# Fitting a minibinder to a YheE family protein

How does a binder grip a surface where oily side chains lie next to charged and polar ones? Covering nonpolar groups releases water, but covering a polar group is costly unless it finds a new partner. A YheE family protein from Bacillaceae poses this problem here for a 92-residue minibinder. All structures and effects on binding below come from computational prediction, and none is measured.

Target sequence: MISHFTYERLFSNSEIPGWKINFFYKQRPYSGIYHSNGRIEWLLEAPDLENAANIESYIHELMLYHVYE

Starting binder sequence: SPVSMEEIREMLREIWRRGGPEGIDAAAQDDDALRALADLVYRSDLSEDDKEEILDLLDKALSSDDEEERKEAFRAVVRVAMRAYRERARAQ

Predicted structure:
């Protein structure tokens, strides 16, 4: 489960979409950029291959809900 | 058999997964995608109020030649659909 999920626009005074995301998964911290085309760029360590699909699936769901609130 | 709300959510999630916000806005310009979603909504187990709201918005998008009007209408469709999904999930 993802916990402590936060997101903020990269360019708060711009129409260019993109978000800085931060969260924990299995008690490890992750930070990344959620791009306007849905790609995730990891700023620190990328998730392990075995966890990557689950993590990315959760993030896509969370961002879909947040962007269209 | 009736289309479930989950099938609508999965269609929207697939559009989102392929392109995020840009994917949603591109789908707003794709008449075949909008008509496919309208068919799913019409046949779905959504409430009659939610169906009416979404179908009116899809009709607005399909009837518009203006890219920005189409994007705004389809974004509203996504918002209503995701709200309906969240409300049903809470009730369970």
């Amino acid at each position: 489960m993802i916990s402590h999920f936060t997101y903020e626009r990269l360019f708060s005074n711009s129409e260019i979409p993109g978000w800085k995301i931060n969260f924990f998964y299995k008690q490890r911290p992750y930070s990344g950029i959620y791009h306007s085309n849905g790609r995730i760029e990891w700023l620190l360590e990328a998730p392990d291959l075995e966890n990557a699909a689950n993590i990315e699936s959760y993030i896509h769901e969370l961002m879909l809900y947040h962007v269209y609130e | 058999s009736p289309v479930s709300m989950e099938e609508i959510r999965e269609m929207l999630r697939e559009i989102w997964r392929r392109g995020g916000p840009e994917g949603i806005d591109a789908a707003a310009q794709d008449d075949d995608a909008l008509r496919a979603l309208a068919d799913l909504v019409y046949r779905s187990d959504l409430s009659e109020d939610d169906k009416e709201e979404i179908l009116d918005l899809l009709d607005k998008a399909l009837s518009s030649d203006d890219e920005e009007e189409r994007k705004e209408a389809f974004r509203a469709v996504v918002r209503v659909a995701m709200r309906a999904y969240r409300e049903r999930a809470r009730a369970q």

The starting binder has no reliably predicted position on the target. Each design makes replacements in the best binder so far, called the parent, and is compared with it.

## The polar edges and the aromatic patch

What happens on changing arginine 9 to lysine and glutamate 22 to aspartate? The pair is predicted to be beneficial, and this design becomes the parent. The binder now settles into a defined pose. In its first helix, Lys9 forms a salt bridge with the target's Glu61. In its second, Asp22 nestles against the target's Ser36 and Asn37, hydrogen bonding to both. Both replacements preserve charge, so fit probably matters, though either could be responsible.

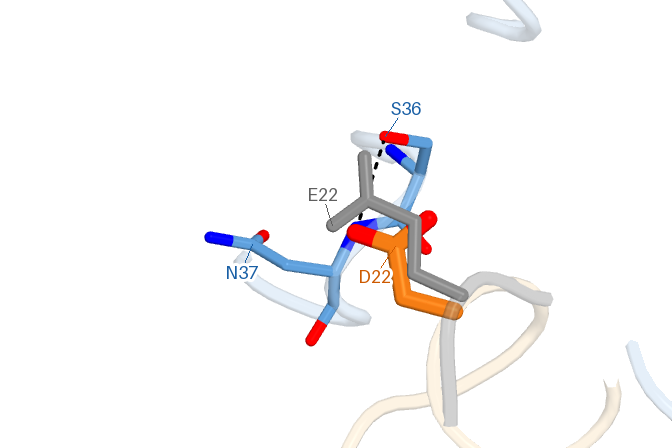
Glutamate 22 to aspartate beside Ser36 and Asn37, with the old side chain gray, the new one orange and target residues blue. Here and below, any dashes link polar atoms that lie close in one sampled model; a bond that most other predictions lack is treated as absent in the text.

How does the binder take arginine 13 to tyrosine, proline 21 to phenylalanine and arginine 75 to methionine? These are predicted to be strongly deleterious, and the pose becomes uncertain. In the parent, Arg13 pairs with the target's Glu61, Pro21 rests on its Trp19 and Ser36, and Arg75 lies against its Tyr68. Lost charge or the bulk of two new rings could explain the result.

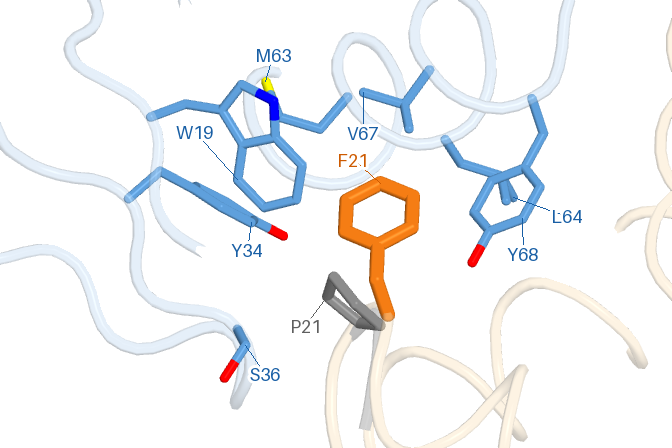
Proline 21 to phenylalanine, with target residues including Trp19, Tyr34 and Ser36.

What about aspartate 22 to serine with valine 78 to threonine? The prediction is deleterious, with no dependable placement. Serine lacks the carboxylate that Asp22 offers the target's Ser36–Asn37 loop. Threonine resembles valine in shape but brings a hydroxyl to where Val78 meets the target's Tyr68, so it may also contribute.

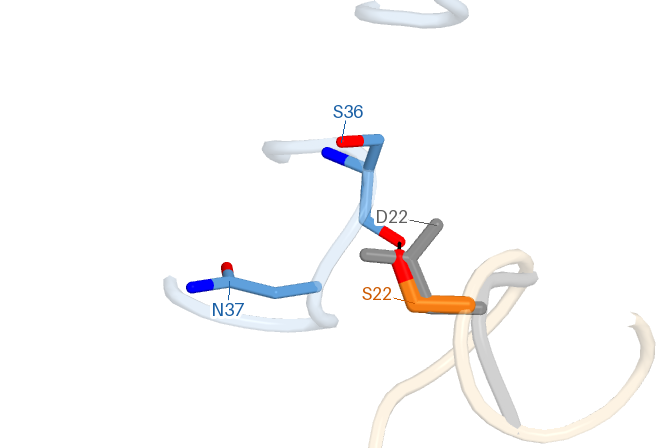
Aspartate 22 to serine near the target's Ser36 and Asn37.

Can the fifth helix accept arginine 75 to lysine and arginine 79 to glutamine? Together they are predicted to be deleterious, leaving the binding mode unresolved. Both arginines lie against the target's Tyr68, and Arg79 also reaches its Glu69. Arginine's flat, charged tip suits an aromatic ring beside an acid, and neither substitute fully reproduces it.

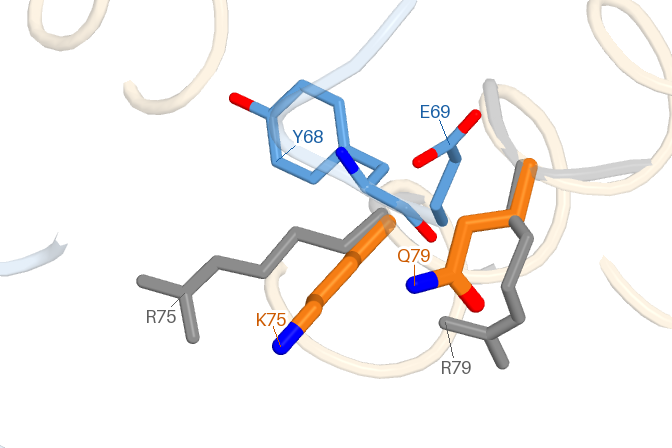
Arginine 75 to lysine and arginine 79 to glutamine, overlaid on the parent's pose by the target's Tyr68 and Glu69.

What follows from lysine 9 to leucine, leucine 12 to lysine and arginine 79 to alanine? The set is predicted to be highly deleterious, and no clear pose survives. Leucine cannot keep Lys9's salt bridge to the target's Glu61, and alanine is too short to match Arg79's reach to Tyr68 and Glu69. Leu12 only grazes the target's Leu64, but lysine there puts a charge near an oily side chain.

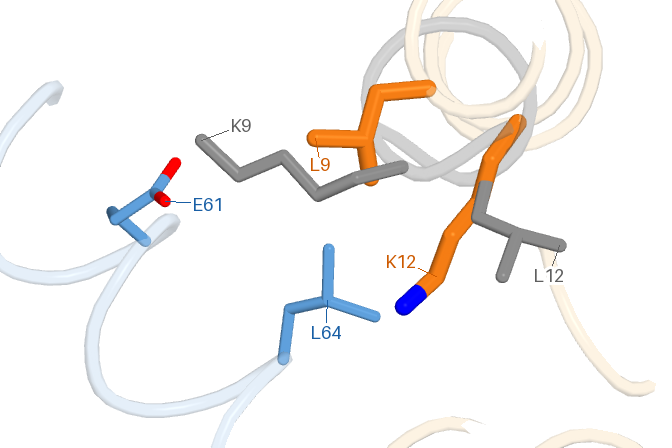
Lysine 9 to leucine and leucine 12 to lysine, superimposed on the parent's pose near the target's Glu61 and Leu64.

How do tryptophan 16 to arginine, arginine 79 to glutamine and arginine 86 to methionine fare? A large deleterious effect is predicted, again without a trustworthy pose. The parent's Trp16 hydrogen bonds to the target's Tyr34 and sits among Tyr34, Met63, Leu64, Val67 and Tyr68, an unwelcoming place for a charge. Arg79 is disturbed too, and methionine gives up Arg86's salt bridge to the target's Glu69 and hydrogen bond to the Tyr65 backbone. Their shares cannot be separated.

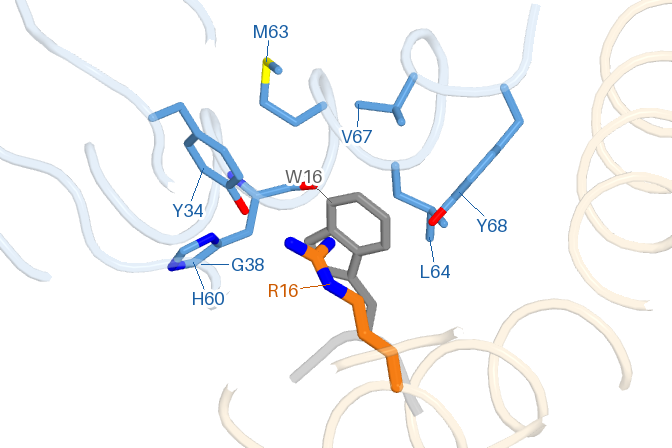
Tryptophan 16 to arginine, laid onto the parent's pose among target residues including Tyr34, Met63, Leu64, Val67 and Tyr68.

What does aspartate 22 to glutamine do alone? It is predicted to be deleterious, and the binder loses its settled position. Glutamine can hydrogen bond, but it is longer and uncharged. Given the earlier glutamate and serine, the target's Ser36 and Asn37 seem to prefer a short side chain with a carboxylate.

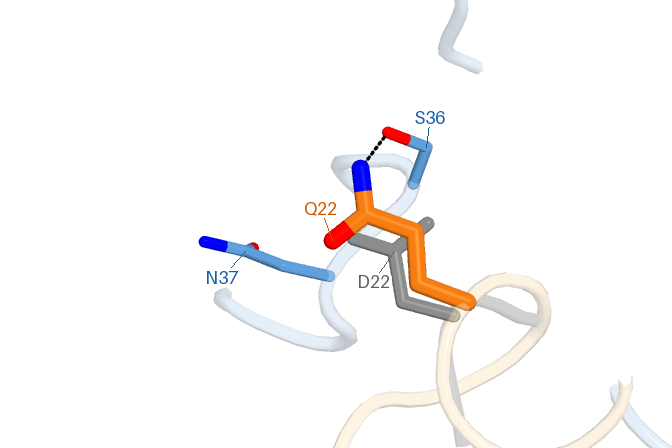
Aspartate 22 to glutamine next to the target's Ser36 and Asn37.

## The first helix and its adjoining loop

What comes of arginine 13 to leucine, proline 21 to valine and tyrosine 42 to glutamate? The combination is predicted to be strongly beneficial and becomes the parent. Leu13 trades a salt bridge with the target's Glu61 for packing against His60, Glu61 and Leu64, and the binder's Trp16 and Arg17 now meet His60 too. Val21 makes a backbone hydrogen bond with the target's Ser36, plausibly using the amide hydrogen that proline lacks, while Asp22 lets go of that serine. Position 42 makes no lasting target contact in either form. The new packing and backbone bond are likely contributors, but neither is isolated.

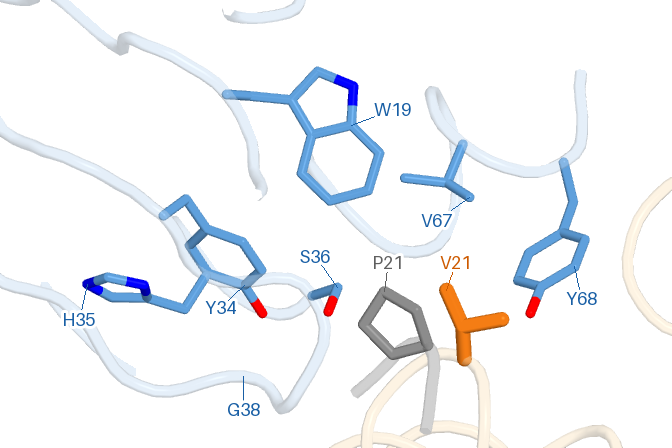
Proline 21 to valine, with target residues including Trp19, Tyr34, His35 and Ser36.

Will that helix take leucine 13 to alanine, tryptophan 16 to methionine and arginine 17 to glutamine? The trio is predicted to be severely deleterious, and its placement is unclear. Alanine removes most of Leu13's packing surface, flexible methionine replaces the broad Trp16 ring, and Arg17's hydrogen bond to the target's Ser57 is put at risk. All three parent residues touch the target's His60, so the losses may compound.

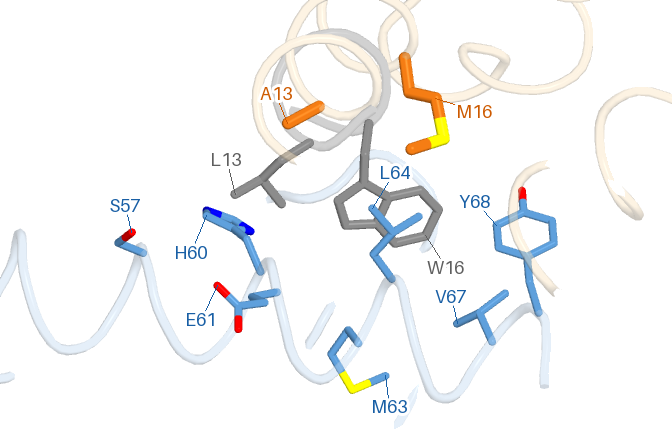
Leucine 13 to alanine and tryptophan 16 to methionine, overlaid on the parent's pose with target residues including His60, Glu61, Leu64 and Tyr68.

What of glycine 19 to histidine, in the loop after that helix? This replacement is predicted to be deleterious. Gly19 only brushes the target's Ser36 and Asn37, and histidine adds just a glancing touch on Gly38. These contacts do not explain the loss; the loop may need backbone angles that glycine adopts more easily.

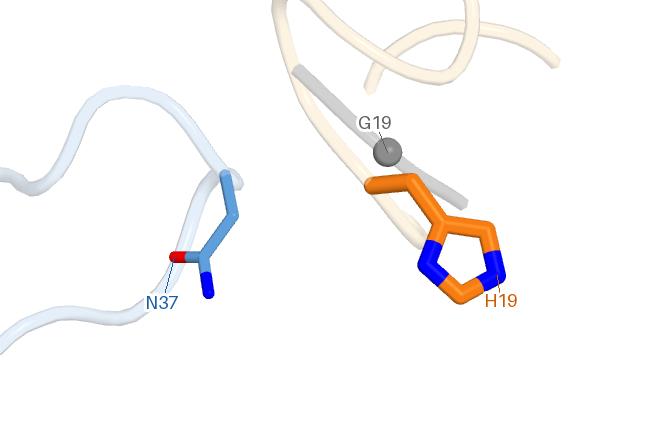
Glycine 19 to histidine near the target's Asn37.

How does leucine 13 to arginine combine with arginine 79 to lysine? The predicted effect is deleterious. Arg13 recovers its salt bridge to the target's Glu61 but surrenders leucine's packing, while Lys79 keeps the target's Tyr68 and loses Glu69. The binder's Val21 gains contact with the target's Trp19, and Asp22 bonds to Ser36 again, yet these do not compensate. Nonpolar packing may be worth more at position 13 than an ion pair that competes with water.

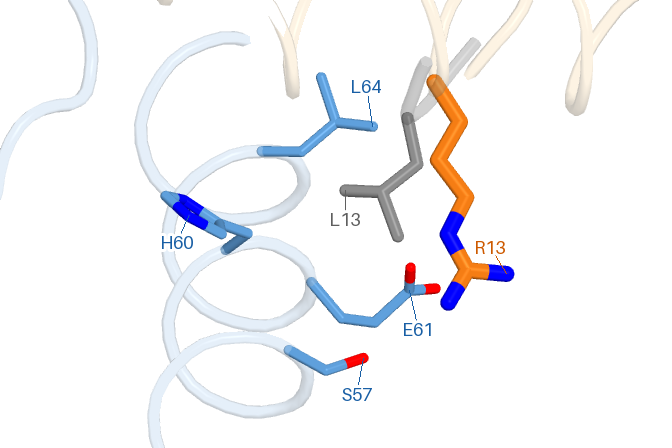
Leucine 13 to arginine beside the target's Ser57, His60, Glu61 and Leu64.

## Along the target's helix

Where do leucine 12 to alanine and tyrosine 85 to tryptophan lead? They are predicted to be deleterious. Tyr85 merely skims the target's Glu61, whereas Trp85 packs against Tyr65 and hydrogen bonds to it, and the binder's Val21 and Asp22 again gain contacts with Trp19 and Ser36. However, Ala12 loses a light touch on the target's Leu64, Leu13 leaves His60 and Arg79 leaves Glu69. The binder may be shifting at the expense of existing packing.

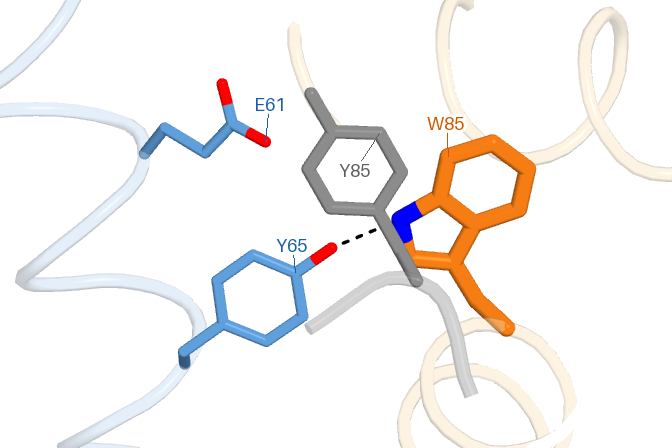
Tyrosine 85 to tryptophan near the target's Glu61 and Tyr65.

What about arginine 79 to leucine with arginine 86 to tyrosine? This pair is predicted to be markedly deleterious. Leu79 holds the target's Tyr68 but not Glu69. Tyr86 keeps Arg86's contact with the target's Tyr65 and adds packing and a hydrogen bond to Glu61. The contacts alone hardly explain so large a drop, though removing two positive charges near the target's glutamates might.

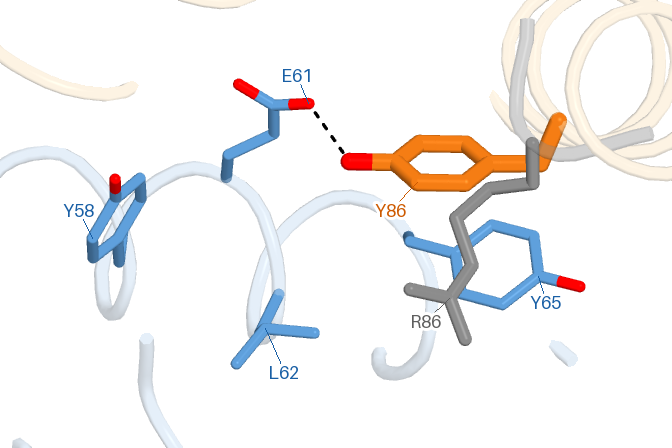
Arginine 86 to tyrosine with the target's Tyr58, Glu61, Leu62 and Tyr65.

What does tryptophan 16 to phenylalanine do by itself? It is predicted to be highly beneficial, and this design is the new parent. Phe16 gives up the hydrogen bond to the target's Tyr34 and the contact with Val67, but still packs against Tyr34, His60, Met63, Leu64 and Tyr68. Meanwhile, the binder's Val21 reaches the target's Trp19, and Asp22 regains its hydrogen bonds to Ser36. The smaller ring probably seats better, keeping a flat face that arginine and methionine do not match.

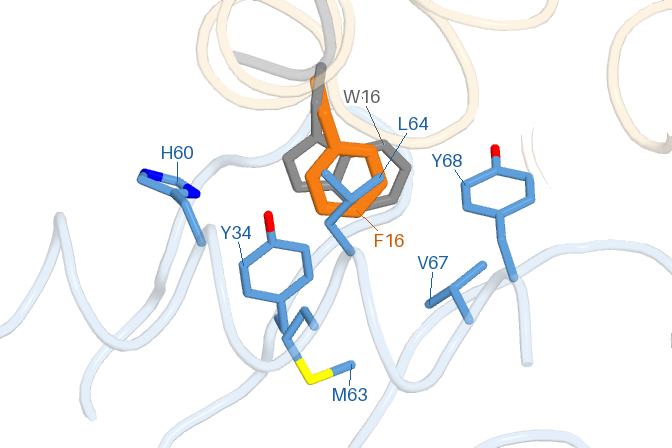
Tryptophan 16 to phenylalanine among the target's Tyr34, His60, Met63, Leu64, Val67 and Tyr68.

And arginine 79 to lysine on its own? The replacement is predicted to be neutral, so the parent stays. Arg79 here touches the target's Glu69, while Lys79 leans on Tyr68 instead. Either long, positive side chain seems adequate. This points toward position 13 as the cause of the earlier loss with Arg13 and Lys79, although that parent was different.

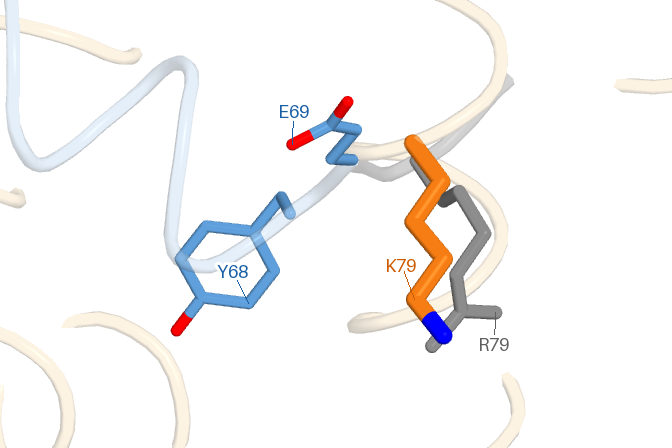
Arginine 79 to lysine by the target's Tyr68 and Glu69.

How does aspartate 59 to asparagine go with arginine 79 to lysine? The predicted effect is neutral, and neither is kept. Position 59, in the binder's fourth helix, has no persistent target contact with either side chain, so its charge appears to matter little. Lys79 again swaps the target's Glu69 for Tyr68.

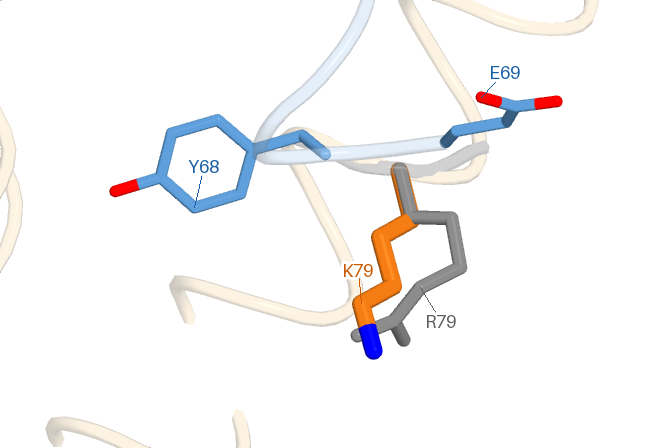
Arginine 79 to lysine in the Asn59 design, with the target's Tyr68 and Glu69.

What if arginine 17 to leucine and isoleucine 24 to phenylalanine accompany arginine 79 to lysine? The result is predicted to be strongly deleterious. Leu17 still touches the target's His60, Phe24 adds Leu64 to Ile24's contact with Tyr68, and the binder's Arg86 gains packing and a hydrogen bond to the Tyr65 backbone. Lys79 shifts to Tyr68 as before and is neutral alone, which implicates position 17, position 24 or both. The contacts show no obvious fault, but lost charge or crowding is possible.

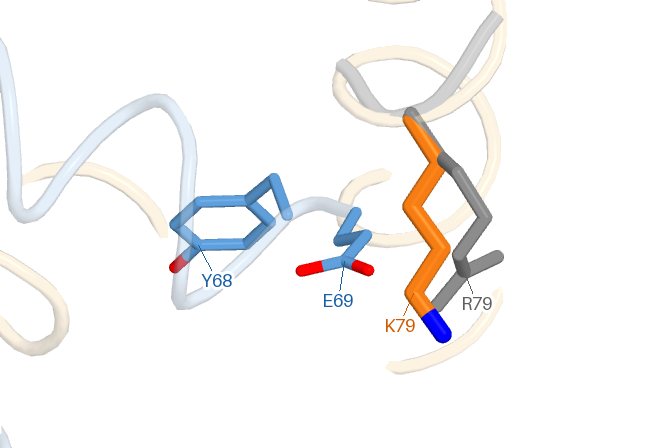
Arginine 79 to lysine in the Leu17 and Phe24 design, near the target's Tyr68 and Glu69.

## What this target asks of a binder

The best design is the one that introduces Phe16, carrying forward Lys9, Leu13, Val21, Asp22 and Glu42. It has a well-defined modelled interface and is predicted to bind far better than the starting binder.

Final binder sequence: SPVSMEEIKEMLLEIFRRGGVDGIDAAAQDDDALRALADLVERSDLSEDDKEEILDLLDKALSSDDEEERKEAFRAVVRVAMRAYRERARAQ

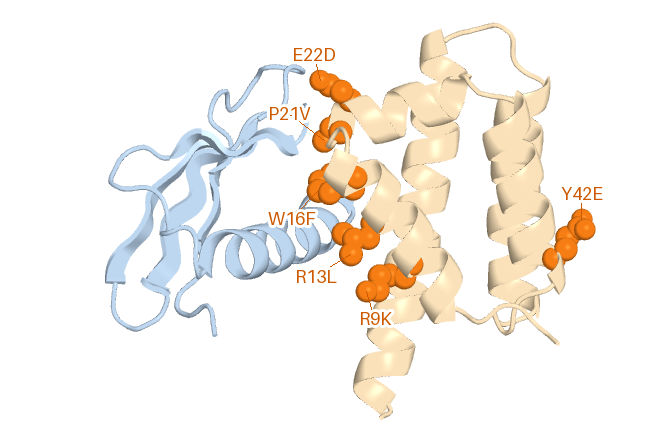
The final complex, with the target pale blue, the binder pale orange and side chains that differ from the start shown as orange spheres.

The predictions favor a snug nonpolar center. Phenylalanine at binder position 16 fills the patch around the target's Tyr34, Met63, Leu64 and Tyr68, with Leu13 beside it against His60 and Leu64. The binder's Ile24, Arg75 and Val78 cover the target's Tyr68, and Met82 and Tyr85 meet its Tyr65, though these are not tested singly.

At the edges, the predictions favor Val21 with its backbone available to the target's Ser36, a short acid at position 22 and glycine at 19. The best design also keeps Lys9 paired with the target's Glu61 and Arg17 on His60, while position 79 accepts arginine or lysine.

They disfavor charge or extra bulk in the center, a longer side chain at 22, and combinations that strip positive residues from the rim. Added contacts alone are a poor guide, since several designs gain them and are still predicted to bind less well.